# Nanobody substitutions against a tail completion protein

The target was a tail completion protein with this sequence: MIYDVKELVYATLDSIPEISGHISPQYPDEMTEFPCVVYSTEHAAYFKDSNQEEQQTQWTFTIDIFGQGSLDDIQNEIIGKFEPMGFKYTAVDQNLNGISRIGITFRGIVDNGLLHVFEN

Its binding site combined helices, a strand and loops, and was approached by a 116-residue nanobody.

Starting nanobody: QLQLVESGGGLVQAGGSMRLSCAASGTILILTLGWHRQAPGKQRELVAKIIVGTPSYDDSVKGRFTISRDNTKNTVYLQMNSLKVEDTAVYYCAAGRAPSSEPDYWGQGTQVTVSS

The predicted pose of the binder on its target:
């Protein structure tokens, strides 16, 4: 059984008061409440042992933050939660017709036995 | 393997307070952490768990018990206030890979005895 980074991502985001209740795994049809946080996750086996048990899983997750005005405080809160866990990130800023967007992509490899994140 | 060691248990009068500690041998940053208890002749039951920074509690302890964590010390705490005789049990620290699944690691347990 692999470590469930999808549950970790949601729980971590929901622990941040400014965005709690504004988090979705899917883009809404219309974005009417801000801030709006959308996340997605993907994973692939990084290492399987001789019994085909997935010992290490590479995870990538993307967090999109939408809002009116500065998103820096929310961005810093999110990075401050995930980076100490061992995930590395890249981030981009955009302005889309007066709506600010920050996209953050985190990557890391999870050891499913030790239950920690490590760098490759 | 991750090791969990509980401490802080003992004898306390009803209405008193006690703080349990659980030291982990490695990082707890991405773990779901919890406290369970087993009273004599009963099945082990979940008391509290903390997912990242969000705690949840069994109804019998809400408002009296507080779970917390110190990630720099890799330590989980259970603050128990307004203790009742019914809280008498062996208390176990637990850690797991997912909030919805059984814990992967357990401590040895620490006895809490509440006298009337």
């Amino acid at each position: 059984m692999i470590y469930d980074v999808k549950e970790l991502v949601y729980a971590t985001l929901d622990s941040i008061p400014e965005i709690s209740g504004h988090i979705s795994p899917q883009y809404p049809d219309e974005m009417t409440e801000f801030p709006c946080v959308v996340y997605s996750t993907e994973h692939a086996a990084y290492f399987k042992d001789s019994n085909q048990e997935e010992q290490q899983t590479q995870w990538t997750f993307t967090i999109d933050i939408f809002g009116q005005g500065s998103l820096d405080d929310i961005q810093n809160e999110i990075i401050g939660k995930f980076e100490p866990m061992g995930f590395k990130y890249t981030a981009v800023d955009q302005n889309l017709n007066g709506i600010s967007r920050i996209g953050i992509t985190f990557r890391g490899i999870v050891d499913n036995g030790l239950l920690h994140v490590f760098e490759n | 393997q991750l090791q969990l060691v509980e401490s802080g248990g003992g004898l306390v009068q009803a209405g008193g307070s006690m703080r349990l500690s659980c030291a982990a041998s490695g990082t707890i940053l991405i773990l779901t952490l919890g406290w369970h208890r087993q009273a004599p002749g009963k099945q082990r039951e979940l008391v509290a768990k903390i997912i990242v920074g969000t705690p949840s509690y069994d109804d019998s302890v809400k408002g009296r018990f507080t779970i917390s964590r110190d990630n720099t010390k890799n330590t989980v705490y259970l603050q128990m206030n307004s203790l009742k005789v019914e809280d008498t049990a062996v208390y176990y620290c637990a850690a797991g890979r997912a909030p919805s699944s059984e814990p992967d690691y357990w401590g040895q347990g620490t006895q809490v005895t509440v006298s009337s």

Numbering is sequential along each chain and follows no antibody scheme. The target site spanned the N-terminal loop and helix (Met1 to Ser15), helical Pro84 and Met85, and a loop and strand from Asn112 to Val117. All structures and outcomes were computed predictions, untested by experiment. Each variant was made from and compared with the running best, initially the starting nanobody.

## Valine 52 to leucine

Changing valine 52 to leucine in CDR2 had a strongly negative predicted effect. Valine had rested against target Ala11 and Thr12, whereas the variant could not be placed reliably. Leucine may have fitted this helix surface poorly.

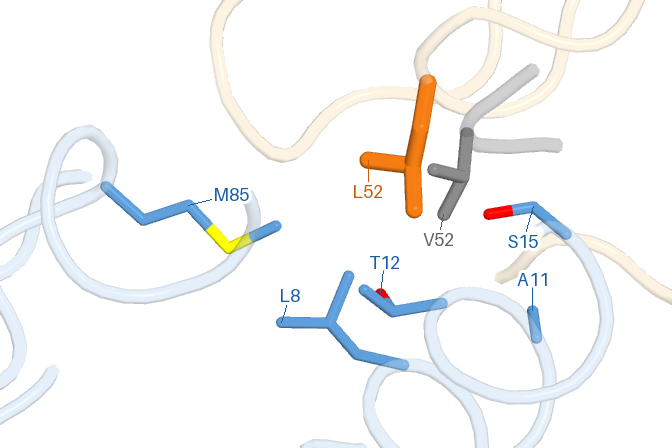
Valine 52 (gray) to leucine (orange), with target residues including Ala11 and Thr12 in blue. In every panel, a dashed line is a polar contact in that particular model; only those that persist from model to model count as bonds in the text.

## Arginine 97 to tyrosine

Substituting arginine 97 to tyrosine in CDR3 was predicted to destabilize the complex severely. Arginine had hydrogen-bonded to the backbone of target Met1 and Asn112 while lying against Met1, Tyr3 and Leu115. No dependable binding arrangement emerged for tyrosine, which probably could not reproduce those bonds.

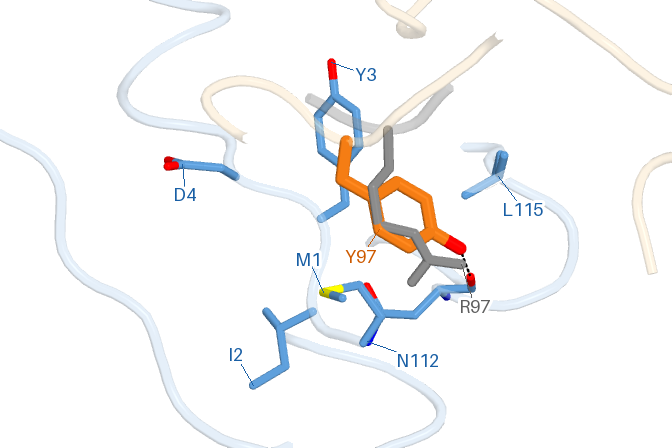
Arginine 97 to tyrosine, near target Met1, Tyr3, Asn112 and Leu115.

## Proline 99 to lysine

The predicted effect of proline 99 to lysine in CDR3 was positive, and the substitution was carried forward. Both residues touched target Glu7. Binder Leu29 gained contact with target Pro84, while binder Ser100 lost its hydrogen bond to Glu7. A positive charge may have suited the acidic neighbor, although no salt bridge appeared.

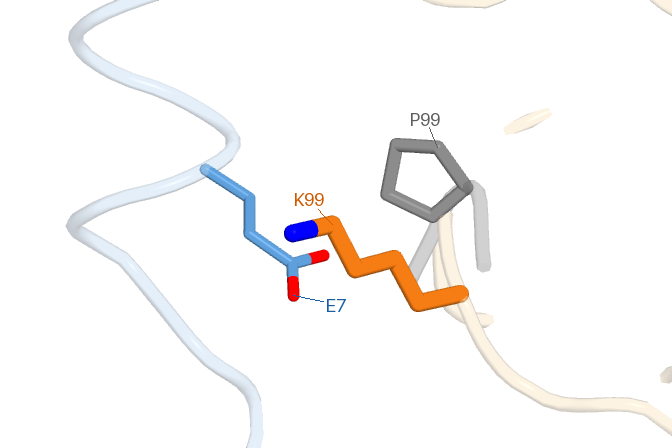
Proline 99 to lysine, beside target Glu7.

## Valine 52 to alanine

Shortening valine 52 to alanine was predicted to destabilize the complex. Alanine still reached target Thr12 but no longer Ala11, suggesting that it covered too little of the helix. Binder Thr54 gained a hydrogen bond to the Ala11 backbone, but binder Leu29 left target Pro84.

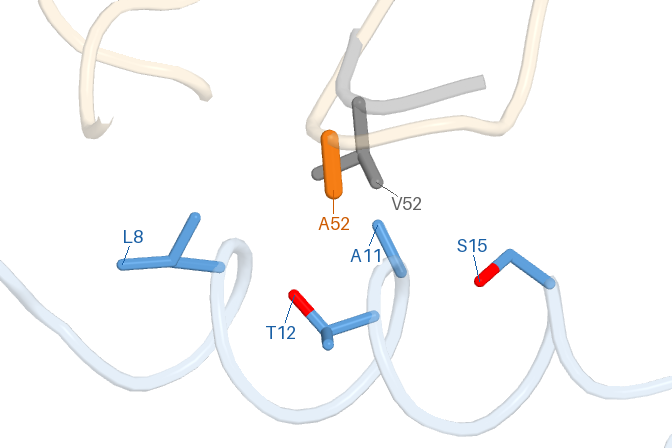
Valine 52 to alanine, with target Ala11 and Thr12.

## Valine 52 to phenylalanine

For valine 52 to phenylalanine, the predicted effect was negative. The ring kept target Ala11 and reached Glu7 and Leu8, but gave up Thr12. Fit apparently mattered more here than added hydrophobic surface.

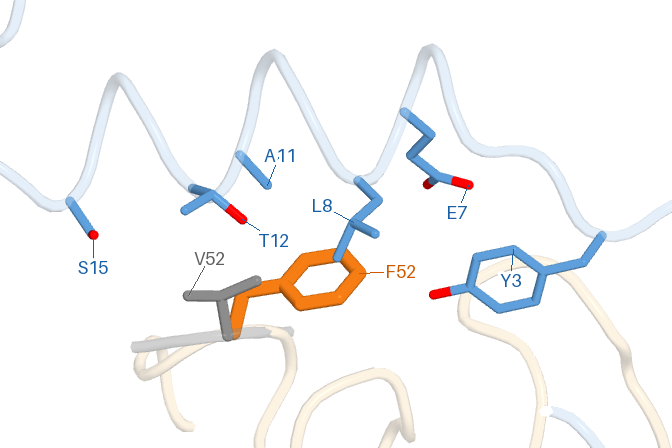
Valine 52 to phenylalanine, with target Glu7, Leu8, Ala11 and Thr12.

## Aspartate 104 to glycine

A large destabilization was predicted for aspartate 104 to glycine in CDR3. Aspartate had leaned on target Leu115, and without it the nanobody's placement became uncertain. Glycine has no side chain to supply that contact and may also have loosened the loop.

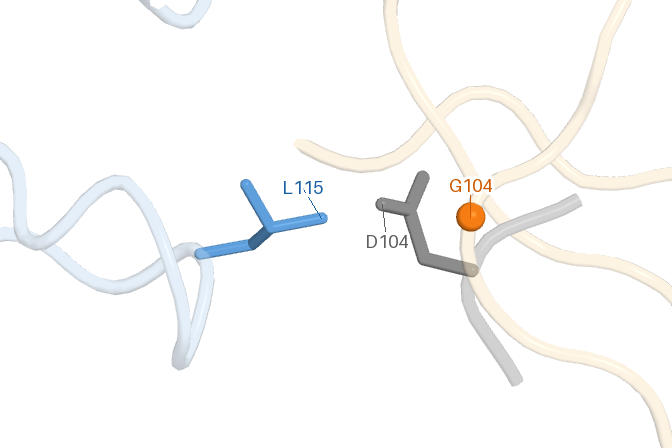
Aspartate 104 to glycine, beside target Leu115.

## Isoleucine 30 to leucine

In CDR1, isoleucine 30 to leucine had a strongly negative predicted effect. Isoleucine had nestled among target Tyr3, Leu8, Met85, Leu115, His116 and Val117, with its backbone hydrogen-bonded to Tyr3. Leucine yielded no reliable complex despite its equal size, suggesting that this largely hydrophobic pocket was sensitive to branching.

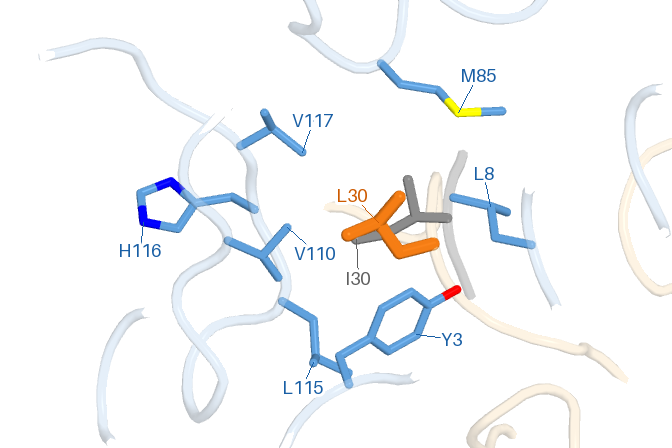
Isoleucine 30 to leucine, among target Tyr3, Leu8, Met85 and Val117.

## Aspartate 104 to leucine

Changing aspartate 104 to leucine was predicted to destabilize the complex greatly. Although aspartate's partner, target Leu115, is hydrophobic, the leucine variant could not be positioned with confidence. Together with the glycine result, this suggested a role for the carboxylate that the target contacts did not reveal.

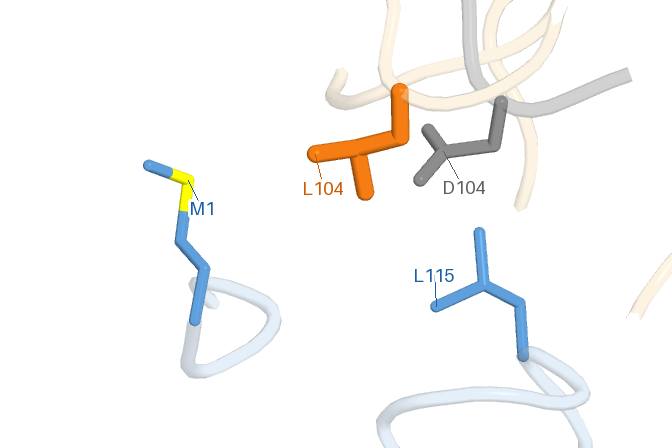
Aspartate 104 to leucine, with target Met1 and Leu115.

## Alanine 98 to serine

Alanine 98 to serine in CDR3 was predicted to stabilize the complex, and it joined Lys99 in the running best. Alanine had only grazed target Glu7, whereas serine hydrogen-bonded to it. The hydroxyl probably helped by offering the glutamate a donor with little added bulk.

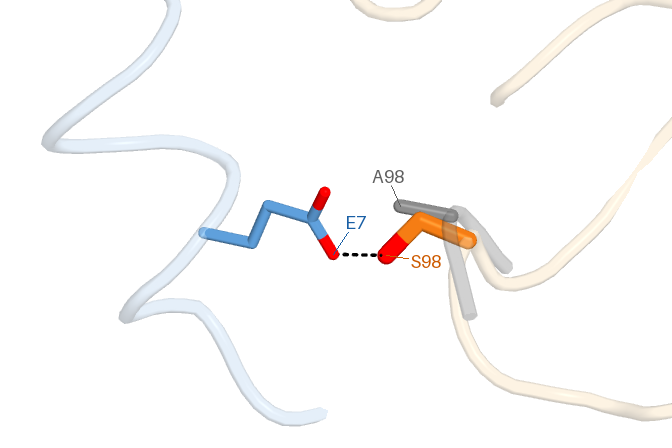
Alanine 98 to serine, beside target Glu7.

## Serine 98 to asparagine

The predicted effect of serine 98 to asparagine was roughly neutral, so serine stayed. Asparagine lost the hydrogen bond and only brushed target Tyr3, Glu7 and Leu8. Binder Lys99 gained contact with Glu7 as binder Ile51 lost it. Serine's bond therefore seemed dispensable, perhaps because neighboring contacts adjusted.

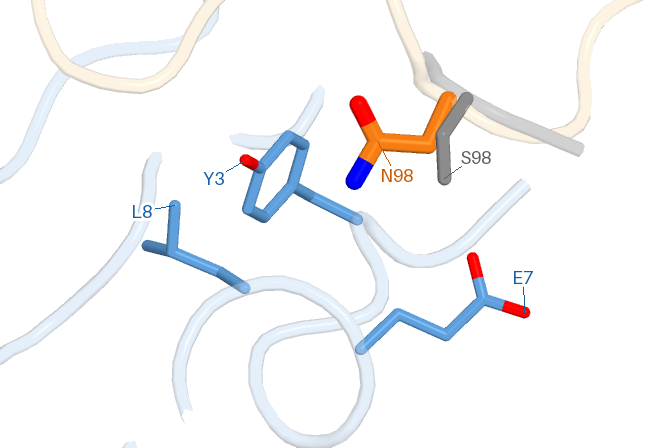
Serine 98 to asparagine, with target Tyr3, Glu7 and Leu8.

## Arginine 97 to methionine

Arginine 97 to methionine had a strongly negative predicted effect. Methionine lay against target Met1, Tyr3 and Leu115 and formed a backbone-to-backbone hydrogen bond with Asp4, but arginine's bonds to Met1 and Asn112 vanished.

The nanobody shifted, perhaps for lack of those anchors. Its Thr27 and Ile28 reached target Leu115 and Met85, respectively, while its Leu29 left target Pro84 and its Ile30 lost both packing and hydrogen bonding with target Tyr3.

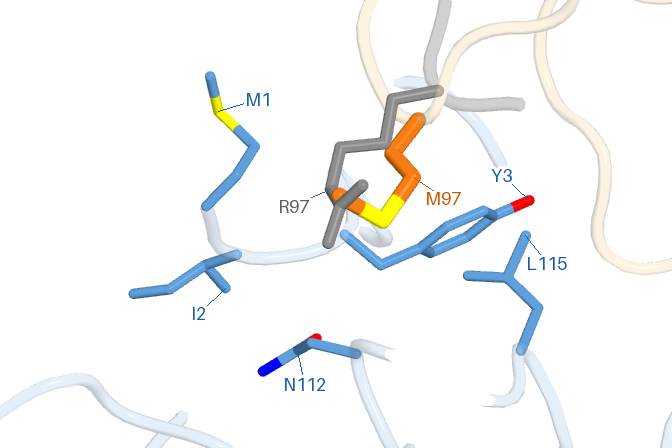
Arginine 97 to methionine, near target Met1, Tyr3, Asn112 and Leu115.

## Isoleucine 51 to leucine

Stabilization was predicted for isoleucine 51 to leucine in CDR2, and this variant became the running best. Isoleucine had contacted only target Glu7, while leucine also reached Leu8 and Ala11. Broader coverage of the helix apparently outweighed two losses: binder Ile30's contact with target Leu115, and binder Tyr105's hydrogen bond to the target Gly113 backbone.

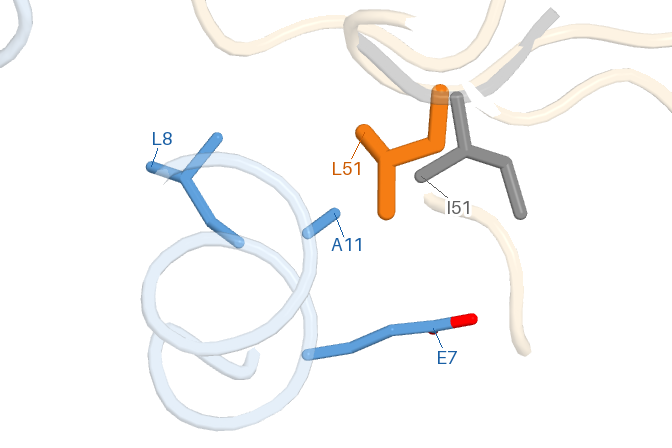
Isoleucine 51 to leucine, with target Glu7, Leu8 and Ala11.

## Tyrosine 105 to lysine

Tyrosine 105 to lysine in CDR3 left predicted stability about the same and was not retained. Tyrosine had hydrogen-bonded to the backbone of target Leu114, whereas lysine found no consistent partner. A new salt bridge between binder Lys99 and target Asp4 may have compensated.

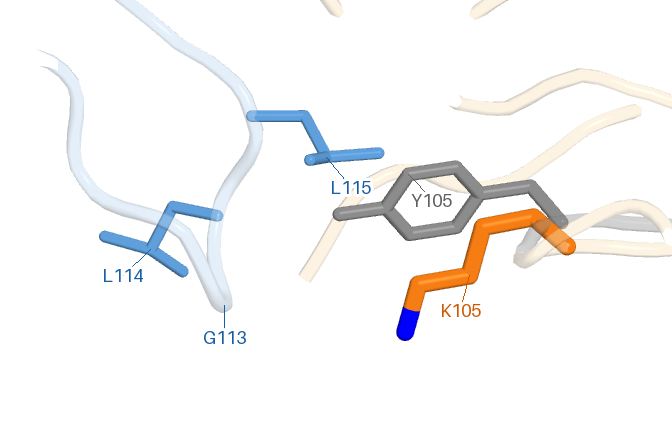
Tyrosine 105 to lysine, with target Gly113, Leu114 and Leu115.

## Aspartate 104 to glutamate

Lengthening aspartate 104 to glutamate had an essentially neutral predicted effect, and aspartate was kept. Both acids rested on target Leu115, consistent with the carboxylate mattering more than chain length. Binder Ile30 regained Leu115, while binder Leu51 and Arg97 lost target Leu8 and Tyr3, respectively.

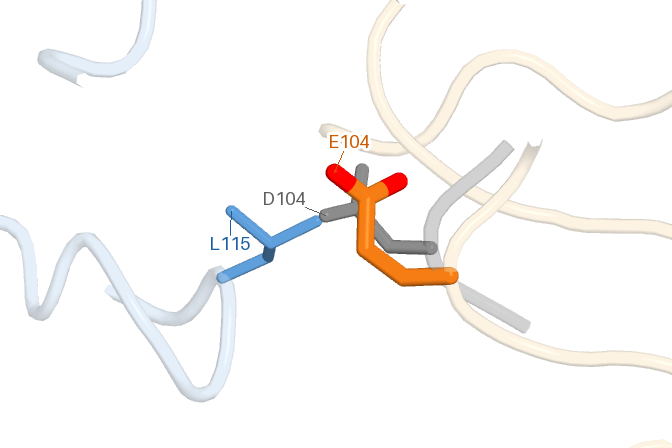
Aspartate 104 to glutamate, beside target Leu115.

## Arginine 97 to aspartate

The charge reversal of arginine 97 to aspartate was predicted to destabilize the complex. Aspartate touched target Tyr3 but lost Met1 and Asn112, presumably lacking arginine's reach and hydrogen-bond donors. Binder Lys99 gained a salt bridge to target Asp4 and binder Ile30 met target Leu115, without making up the difference.

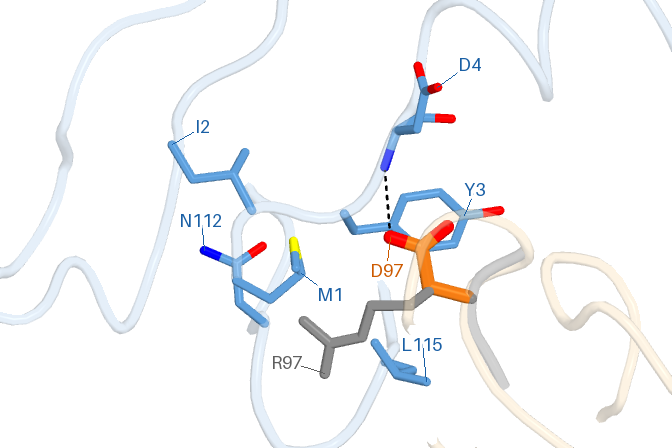
Arginine 97 to aspartate, near target Met1, Tyr3, Asp4 and Asn112.

## Serine 100 to isoleucine

Little change in stability was predicted for serine 100 to isoleucine in CDR3, and the running best stood. Serine had only skimmed target Met1 and isoleucine made no lasting contact, suggesting a peripheral position. Binder Tyr105 regained its hydrogen bond to the target Gly113 backbone.

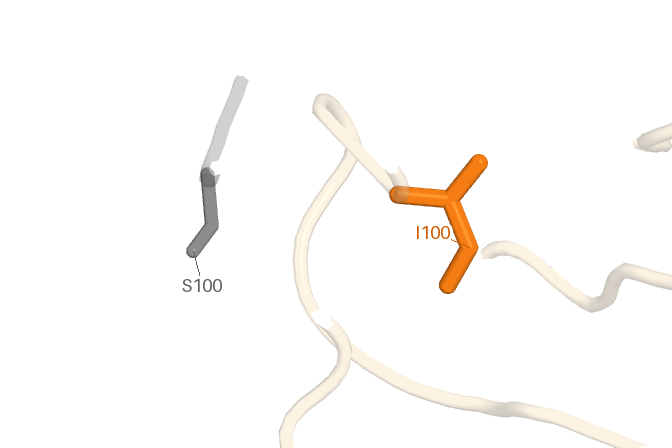
Serine 100 to isoleucine, with the old binder overlaid on the new pose and no target residue near enough to draw.

## Isoleucine 30 to histidine

Isoleucine 30 to histidine was predicted to destabilize the complex severely. Isoleucine had occupied the pocket lined by target Tyr3, Leu8, Met85, His116 and Val117, but the variant gave no trustworthy placement. A flat, polar ring was probably a poor match in both shape and chemistry.

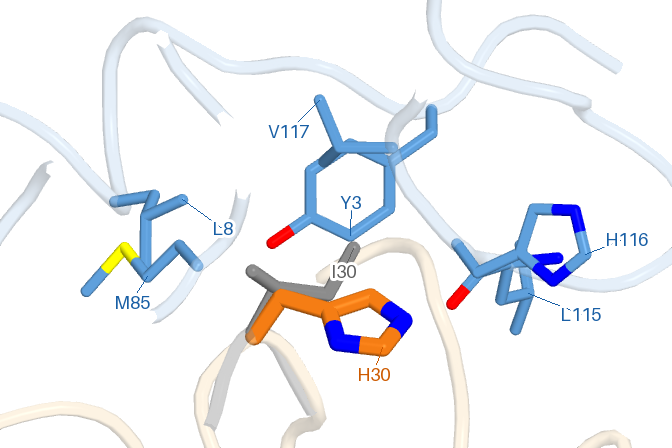
Isoleucine 30 to histidine, overlaid on the earlier design's pose among target Tyr3, Leu8, Met85 and Val117.

## Serine 98 to phenylalanine

Enlarging serine 98 to phenylalanine had a negative predicted effect. Packing replaced the hydrogen bond to target Glu7, and binder Leu51 lost target Glu7 and Leu8, although binder Ile30 regained target Leu115. The ring may have crowded Leu51 away from the helix.

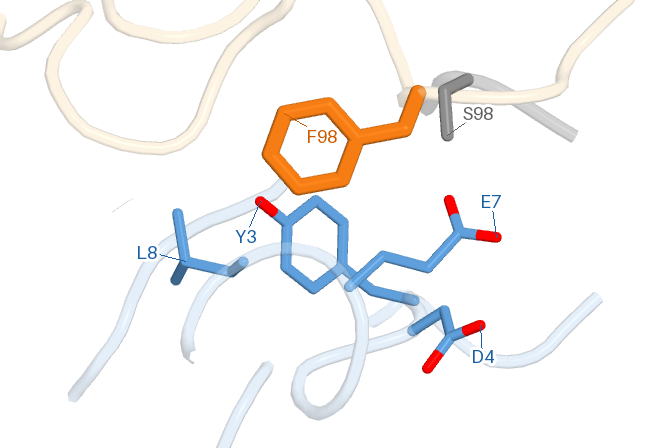
Serine 98 to phenylalanine, with target Tyr3, Asp4, Glu7 and Leu8.

## Leucine 29 to phenylalanine

In CDR1, leucine 29 to phenylalanine was predicted to destabilize the complex. Both side chains lay against target Pro84 and Met85. Binder Ile30 gained target Leu115 and binder Arg97 lost target Tyr3, an exchange that did not clearly explain the result.

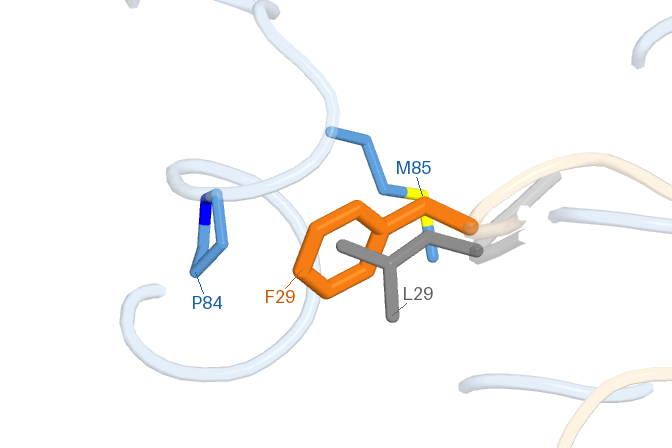
Leucine 29 to phenylalanine, beside target Pro84 and Met85.

## The final design and what the predictions favored

The best design overall combined proline 99 to lysine, alanine 98 to serine and isoleucine 51 to leucine. Relative to the start, their joint predicted effect was strongly positive, and the interface was modelled with confidence.

Final nanobody: QLQLVESGGGLVQAGGSMRLSCAASGTILILTLGWHRQAPGKQRELVAKILVGTPSYDDSVKGRFTISRDNTKNTVYLQMNSLKVEDTAVYYCAAGRSKSSEPDYWGQGTQVTVSS

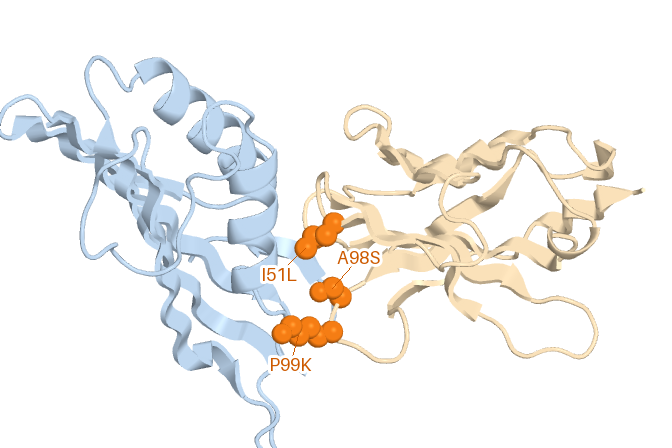
The final complex, with the target pale blue, the binder pale orange and its changed side chains Leu51, Ser98 and Lys99 as orange spheres.

The predictions favored closely fitting aliphatic side chains on the binder: Ile30 in the pocket around target Tyr3, Leu8 and Met85, Leu29 against target Pro84 and Met85, and Leu51 and Val52 along the N-terminal helix. Shape preferences were local, since isoleucine to leucine was favorable at position 51 and strongly unfavorable at 30.

In CDR3, they favored Arg97 for reaching the backbone of target Met1 and Asn112, a small polar residue at 98 near target Glu7, lysine over proline at 99, and an acidic residue at 104. Positions 100 and 105 each tolerated the one substitution tried. The predictions argued against replacing binder Ile30 or Arg97, resizing Val52, removing the acid at 104, or placing phenylalanine at 29, 52 or 98.